The binder, a nanobody, covers a largely helical surface of a SWIM-type domain-containing protein, where hydrophobic and aromatic side chains lie beside polar loops and strands.

Target sequence: MNKDLDRIQSIVSEKRVKLHVFKPTQRKIWTVVGKGQEHWIDPDSNYCSCPGFYFGKLIGKTICYHLESAHLARHQNQVEEIVFSDDEFSDFLSGLIDDL

Starting binder: QVQLVESGGGSVQAGGSLRLSCAASGNTSSIAVRGWFRQGPGKEREGVASIDLREDYAYYTDSVKGRFTISQDNAKNTIYLQMNSLKPEDTAMYFCAGLEVLGRRLGPRDGKLYWGRGTQVTVSS

Co-folded model of the target and the binder:
Amino acid sequence: MNKDLDRIQSIVSEKRVKLHVFKPTQRKIWTVVGKGQEHWIDPDSNYCSCPGFYFGKLIGKTICYHLESAHLARHQNQVEEIVFSDDEFSDFLSGLIDDL
Amino acid sequence: QVQLVESGGGSVQAGGSLRLSCAASGNTSSIAVRGWFRQGPGKEREGVASIDLREDYAYYTDSVKGRFTISQDNAKNTIYLQMNSLKPEDTAMYFCAGLEVLGRRLGPRDGKLYWGRGTQVTVSS
Repeated sequence: MNKDLDRIQSIVSEKRVKLHVFKPTQRKIWTVVGKGQEHWIDPDSNYCSCPGFYFGKLIGKTICYHLESAHLARHQNQVEEIVFSDDEFSDFLSGLIDDL
Repeated sequence: QVQLVESGGGSVQAGGSLRLSCAASGNTSSIAVRGWFRQGPGKEREGVASIDLREDYAYYTDSVKGRFTISQDNAKNTIYLQMNSLKPEDTAMYFCAGLEVLGRRLGPRDGKLYWGRGTQVTVSS
């Protein structure tokens, strides 16, 4: 049974891959809502802030299911875009970091 | 301090099964990922499987995918490695590891690995 694919498809269909766009500068921050936590990702450089991504490098893997979900969501145009003003960027970033 | 203790190793014929356990004690609340590594005779230590404890999501190397299953029992602070369809090349000392992730979510991150002493698995043809 491919439980990995089921979880990835659920993340995509539930719009848990999010692109935050800050205007007018057009700064972009990607996140994926995992199981109980939101993780910062960079799908272009294949980076995820989750501990599983970090440990995965130790066992020879360079991708986590959050990143796979982001790639699928982009391919299927299922990314939830959320628009902010640039004035909100500092507070947004602080909230993302402080969730650690 | 985190202490990891493996158990469940032993000898088995090819095609058989074994289940390894790794119990954790101490301040384990900061351990985010746990996993299994192995070292066979004359070989370097290699990763086998890992589980992200909070995501409850497992990763496997290609050589064991479909044969091995990693799982957790949160109440017992224990992870397991169910090893089915064992082959002689699976013969190794199996080590469990726990990763405490340090630093910020943004920017460079660091980690501290905790290791068990290992448990021997021997698969005879």

Numbering runs sequentially along each chain rather than by an antibody scheme. All structures and binding outcomes here are computed predictions, and none has been measured. Each round edits the best binder so far, called the incumbent, and is compared with it.

## Round 1

Q: What happens with isoleucine in place of Tyr57 (CDR2) and proline in place of Leu99 (CDR3)? Tyr57 hydrogen-bonds to target Asp4 and rests against Arg7 and Tyr65; Leu99 lies on target Tyr54 and Phe55.

A: The pair is predicted to be damaging. No reliable pose emerges, but isoleucine cannot supply tyrosine's hydroxyl, and proline may distort CDR3.

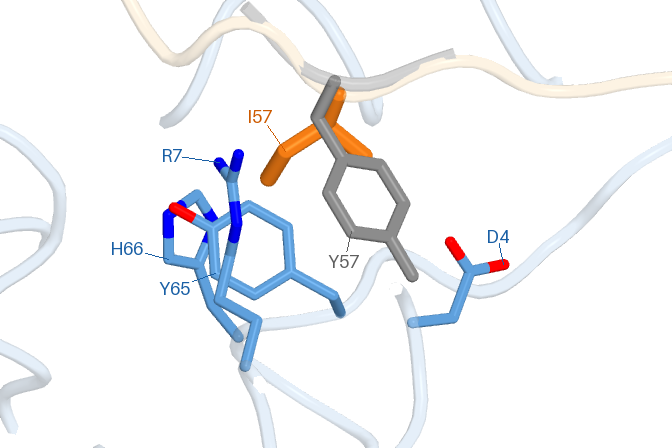
Isoleucine (orange) in place of Tyr57 (gray), overlaid on the earlier pose, with target Asp4, Arg7 and Tyr65 in blue. Throughout, dashed lines are the polar contacts of just the one model drawn; the discussion ignores those that don't recur across predictions.

## Round 2

Q: What about tyrosine in place of Asp52 and proline in place of Tyr59, both in CDR2? Asp52 hydrogen-bonds to the backbone of target Gly52, and Tyr59 touches target Cys64.

A: These edits are predicted to diminish binding. The binder's placement is uncertain; tyrosine may crowd the target backbone, or proline may strain the binder's.

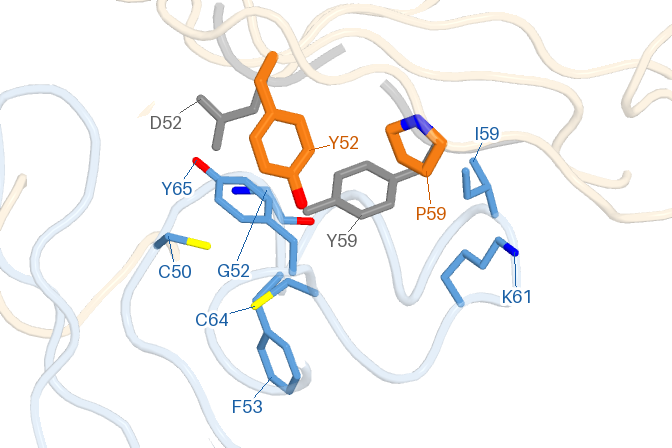
Tyrosine in place of Asp52 and proline in place of Tyr59, with target Gly52 and Cys64.

## Round 3

Q: How do arginine in place of Tyr57 and isoleucine in place of Arg105 fare? Tyr57 sits against target Asp4 and Arg7. Arg105, in CDR3, forms a salt bridge with target Asp99 and hydrogen-bonds to the Glu38 and Leu96 backbones.

A: The predicted effect is damaging, with no trustworthy pose. Isoleucine cannot make arginine's polar links, and target Arg7 might repel the new Arg57.

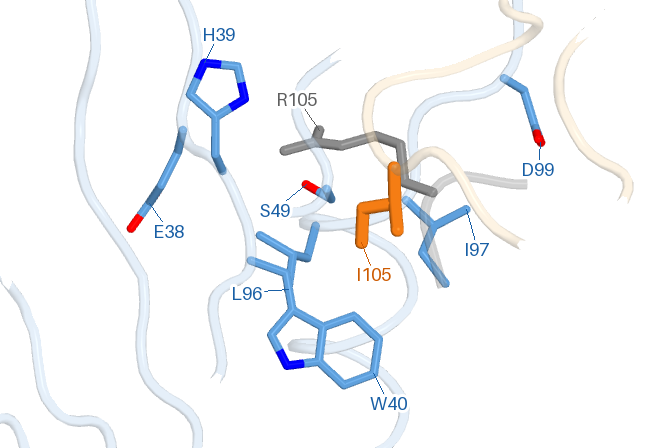
Isoleucine in place of Arg105, with target Glu38, Leu96 and Asp99.

## Round 4

Q: What follows from aspartate in place of Glu55 (CDR2) and phenylalanine in place of Leu106 (CDR3)? Glu55 hydrogen-bonds to target His39, Tyr65 and the Lys35 backbone; Leu106 meets target Trp40 and Ile97.

A: Binding is predicted to diminish, and the new contacts cannot be assigned. Aspartate may fall short of glutamate's partners, while phenylalanine may be too bulky.

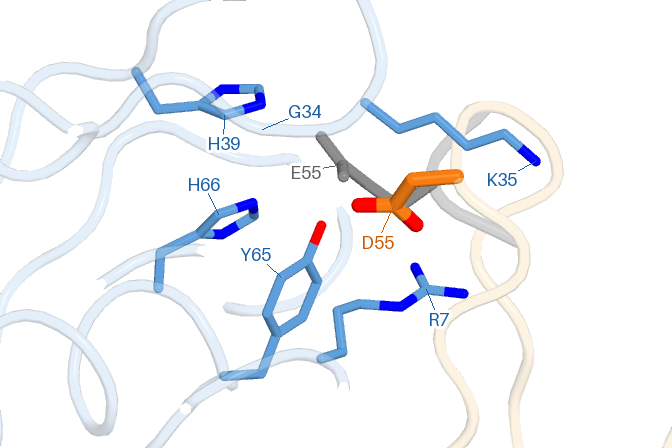
Aspartate in place of Glu55, overlaid on the earlier pose, with target Lys35, His39 and Tyr65.

## Round 5

Q: What of phenylalanine in place of Tyr59 and isoleucine in place of Leu99? Tyr59 contacts target Cys64, and Leu99 target Tyr54 and Phe55.

A: Though conservative, the pair is predicted to be damaging. Without a dependable pose, the missing hydroxyl and the shifted branch point both remain possible causes.

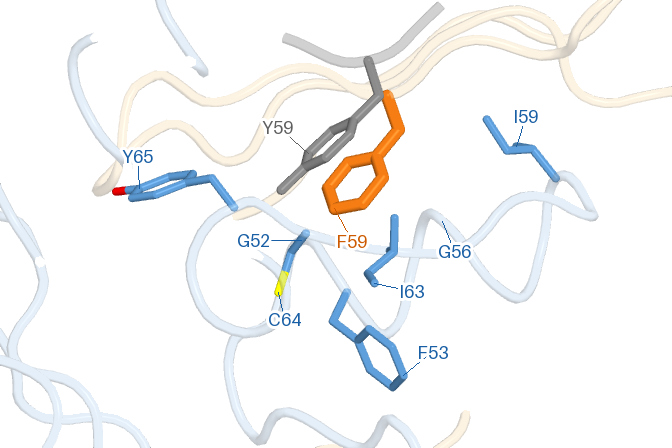
Phenylalanine in place of Tyr59, with target Cys64 and Tyr65.

## Round 6

Q: How does CDR2 respond to glutamate in place of Asp56 and serine in place of Tyr57? The Asp56 backbone hydrogen-bonds to target Arg7, and Tyr57 covers target Asp4, Arg7 and Tyr65.

A: The edits are predicted to diminish binding. The pose is unresolved, though serine probably covers too little of the surface under the ring.

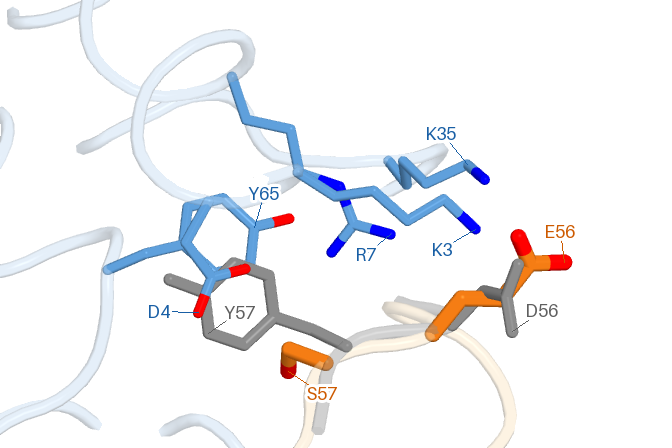
Serine in place of Tyr57 and glutamate in place of Asp56, with target Asp4, Arg7 and Tyr65.

## Round 7

Q: What happens with alanine in place of Val33 (CDR1) and valine in place of Leu106? Val33 lies against target Pro51 and Phe55, and Leu106 against target Trp40 and Ile97.

A: The pair is predicted to boost binding greatly, and both edits enter the incumbent. Ala33 keeps the same partners. Val106 now rests on target Pro51 and Tyr54, with a backbone-to-backbone hydrogen bond to target Ser49. Binder Ser50 also reaches target Ile59, and binder Ala97 reaches target Phe55. Smaller side chains may let the binder settle closer, though neither edit can be credited alone.

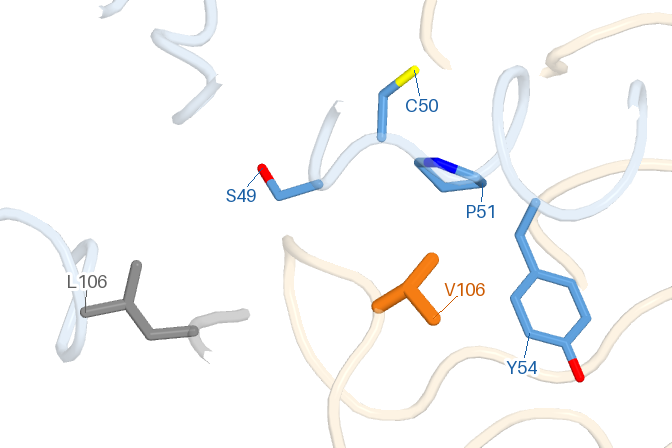
Valine in place of Leu106, with the old binder overlaid on the new pose, beside target Ser49, Pro51 and Tyr54.

## Round 8

Q: What about tryptophan in place of Ala33 and threonine in place of framework Ser50? Both existing residues touch target Phe55, with Ala33 also on target Pro51 and Ser50 on target Ile59.

A: This is predicted to be severely damaging. No convincing pose forms, plausibly because there is little spare room around target Phe55.

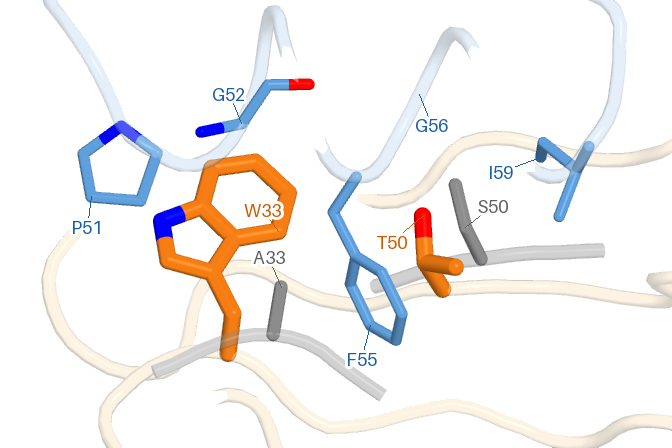
Tryptophan in place of Ala33 and threonine in place of Ser50, with target Pro51, Phe55 and Ile59.

## Round 9

Q: How do isoleucine in place of Arg34 (CDR1) and histidine in place of Tyr57 fare? Arg34 grazes target Phe55, while Tyr57 rests on target Asp4, Arg7 and Tyr65.

A: They are predicted to diminish binding sharply. His57 keeps those neighbours and hydrogen-bonds to Asp4, and Ile34 still only grazes Phe55. However, binder Ala33 loses target Pro51 and binder Ala97 loses target Phe55, suggesting a disturbed hydrophobic fit.

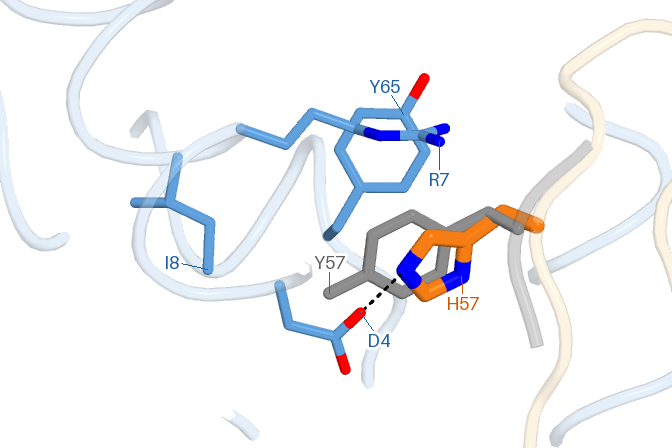
Histidine in place of Tyr57, with target Asp4, Arg7 and Tyr65.

## Round 10

Q: What follows from glycine in place of Ala32 and methionine in place of Arg34, both in CDR1? Ala32 sits on target Pro51, and Arg34 brushes target Phe55.

A: The pair is predicted to be advantageous, and both edits are carried forward. Gly32 and Met34 only skim those partners, while binder Asp52 gains contact with target Pro51. Trimming position 32 may make room, but that contact also appeared in round 9, so it cannot alone explain the gain.

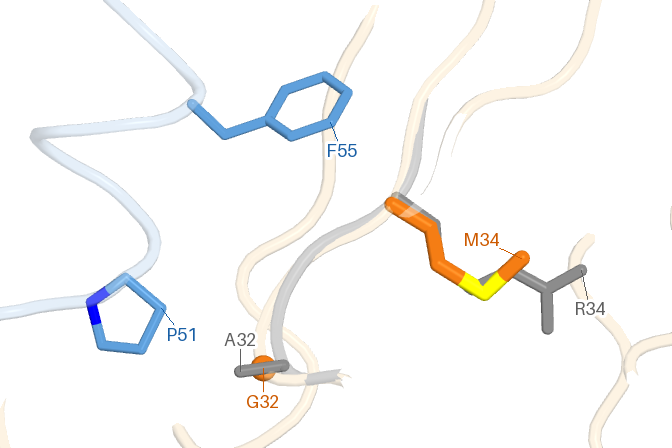
Glycine in place of Ala32 and methionine in place of Arg34, with target Pro51 and Phe55.

## Round 11

Q: How does CDR3 respond to threonine in place of Gly107 and alanine in place of Gly111? Gly107 has no lasting target contact, and Gly111 brushes target Tyr54.

A: The edits are predicted to be tolerated, with binding about unchanged, so the incumbent stays. Both positions remain peripheral. Binder Arg54, Glu55 and Pro108 gain packing against target Pro51, His39 and Tyr54 respectively, without evident benefit.

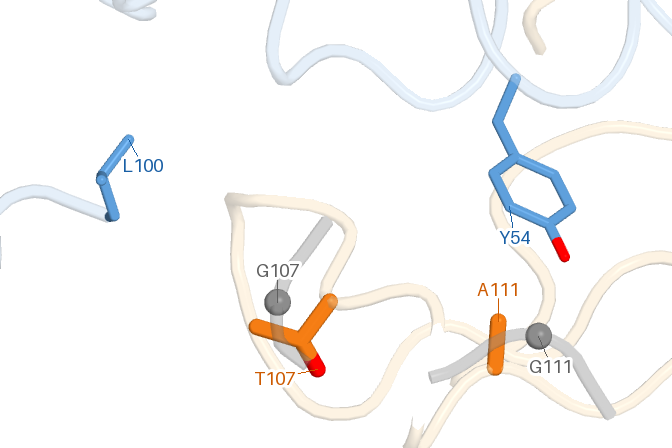
Alanine in place of Gly111 and threonine in place of Gly107, with target Tyr54 and Leu100.

## Round 12

Q: What of arginine in place of Ser30 (CDR1) with threonine in place of Gly107? Neither existing residue consistently touches the target.

A: This combination is predicted to be damaging. The replacements make no stable contact either, so the interface offers no explanation.

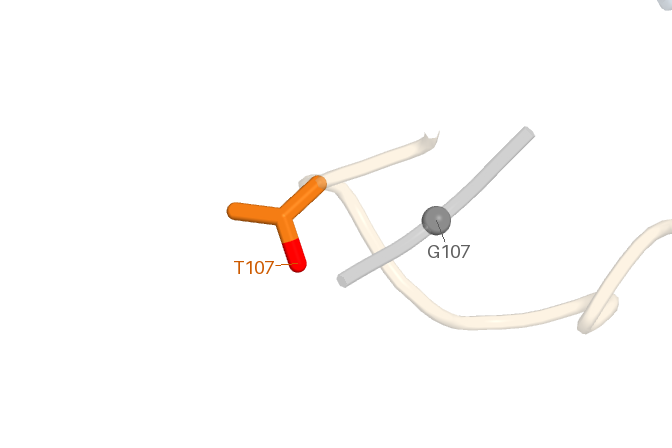
Threonine in place of Gly107, with the old binder overlaid on the new pose and no target residue near enough to draw.

## Round 13

Q: What happens with lysine in place of Arg54 (CDR2) and serine in place of Gly103 (CDR3)? Arg54 lightly touches target Lys35, Gln37 and Pro51; Gly103 grazes target Asp99.

A: Binding is predicted to diminish. Lys54 no longer reaches target Pro51, and Ser103 brushes target Leu100. Binder Asp52 and Val106 also lose Pro51, and Val106 loses its bond to target Ser49, suggesting that both loops shift.

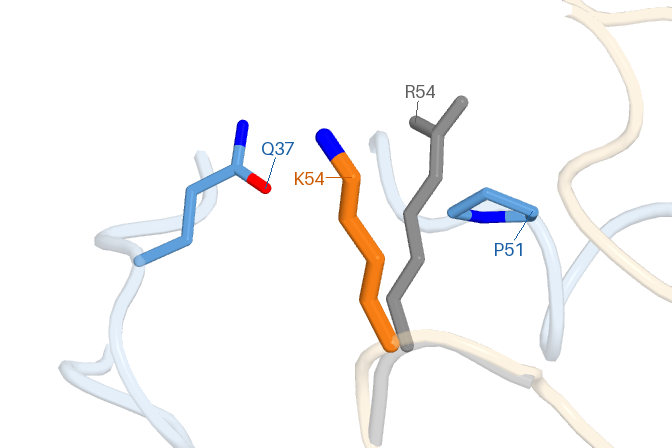
Lysine in place of Arg54, with target Gln37 and Pro51.

## Round 14

Q: How do tyrosine in place of Leu99 and methionine in place of Gly111 fare? Leu99 lies on target Tyr54 and Phe55, and Gly111 just reaches that tyrosine.

A: They are predicted to be strongly damaging. Tyr99 keeps both partners and Met111 settles on target Tyr54. Yet binder Ser50, Asp52 and Arg105 lose their respective contacts with target Ile59, Pro51 and the Glu38 backbone. The added bulk may wedge the surfaces apart.

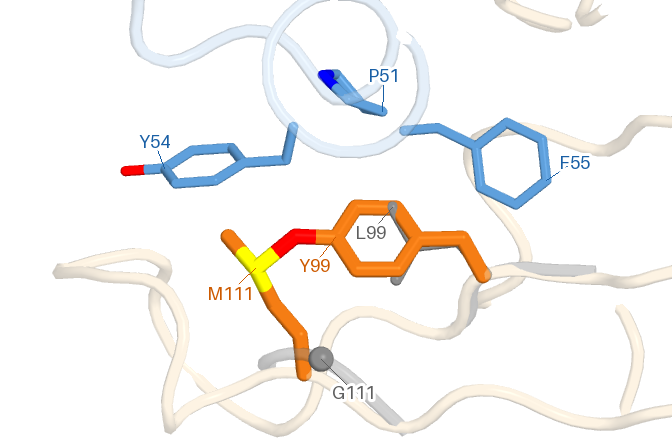
Tyrosine in place of Leu99 and methionine in place of Gly111, with target Pro51, Tyr54 and Phe55.

## Round 15

Q: What about lysine in place of Glu100 (CDR3) and alanine in place of Gly111? Glu100 has no regular target partner, and Gly111 skims target Tyr54.

A: The pair is predicted to diminish binding. Ala111 rests on target Tyr54, binder Leu99 reaches target Pro51, and the Val106 backbone bonds to target Tyr47. Binder Ser50 and Asp52 lose target Ile59 and Pro51 respectively, which may outweigh those gains; the charge reversal could also matter.

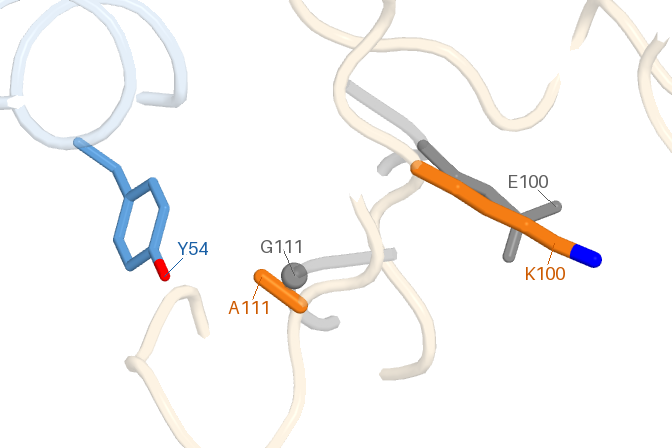
Alanine in place of Gly111 and lysine in place of Glu100, with target Tyr54.

## Round 16

Q: What follows from lysine in place of Arg54 with tyrosine in place of Leu102 (CDR3)? Arg54 brushes target Lys35, Gln37 and Pro51, while Leu102 makes no persistent target contact.

A: A damaging effect is predicted. Tyr102 finds no partner, and Lys54 loses target Pro51. Binder Ser50, Asp52 and Arg105 shed the same contacts as in round 14, perhaps reflecting a looser fit.

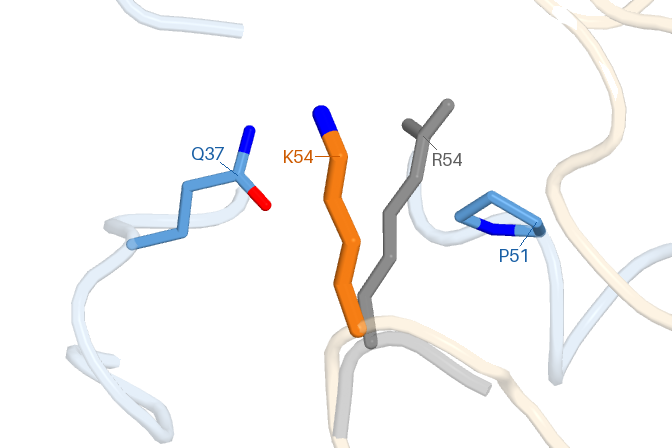
Lysine in place of Arg54, beside target Gln37 and Pro51.

## Round 17

Q: How does lysine in place of Arg54 combine with alanine in place of Gly111? Arg54 skims target Lys35, Gln37 and Pro51, and Gly111 target Tyr54.

A: Together they are predicted to diminish binding. Binder Ala111, Leu99 and Arg104 gain packing on target Tyr54, Pro51 and Ile97 respectively, but the losses of round 16 recur. Every Lys54 variant falls behind, hinting that arginine helps seat CDR2, although that edit never appears alone.

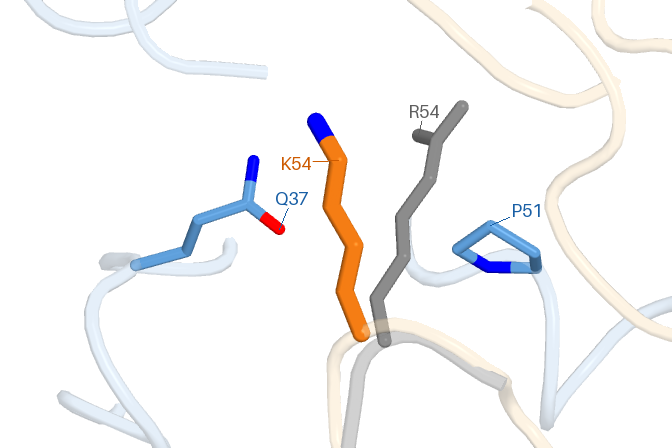
Lysine in place of Arg54, shown with target Gln37 and Pro51.

## What the predictions favor

The best design is the incumbent from round 10, predicted to bind far better than the start. It carries glycine in place of Ala32, alanine in place of Val33, methionine in place of Arg34 and valine in place of Leu106.

Final binder: QVQLVESGGGSVQAGGSLRLSCAASGNTSSIGAMGWFRQGPGKEREGVASIDLREDYAYYTDSVKGRFTISQDNAKNTIYLQMNSLKPEDTAMYFCAGLEVLGRRVGPRDGKLYWGRGTQVTVSS

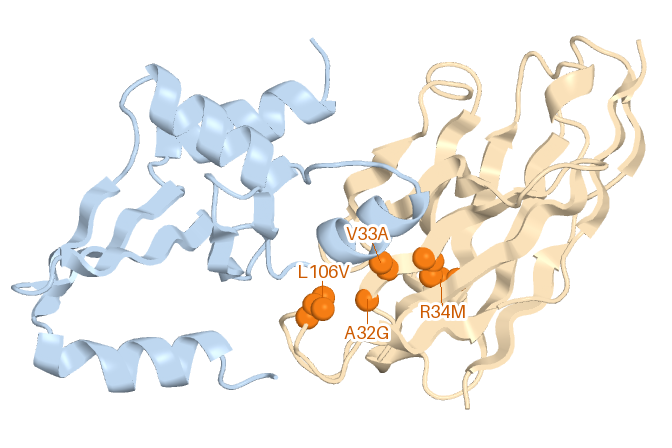
The whole final complex, with the target pale blue, the binder pale orange and side chains that differ from the start as orange spheres.

The predictions favor a close fit over target Pro51, Tyr54, Phe55, Leu58 and Ile59. In the confidently modelled final complex, the binder covers this patch with small residues (Ala33, Ser50, Ala97), moderate aliphatic ones (Leu99, Val101, Val106, Leu113) and framework Phe37.

Around that patch, they favor keeping the binder's polar anchors. Asp52 bonds to the backbone of target Gly52, Glu55 reaches target Lys35, Tyr65 and His66, and Arg105 pairs with target Asp99. Tyrosine appears to suit binder position 57, over target Asp4, Arg7 and Tyr65, and position 59, beside target Cys64.

Because all edits come in pairs, the cautions are inferences. The predictions disfavor large side chains at binder positions 33, 99, 106 and 111, proline at 59 or 99, lysine at 54, and replacement of the polar anchors or either tyrosine. They favor compact side chains that preserve the whole fit over bulk that gains a local contact at the expense of others.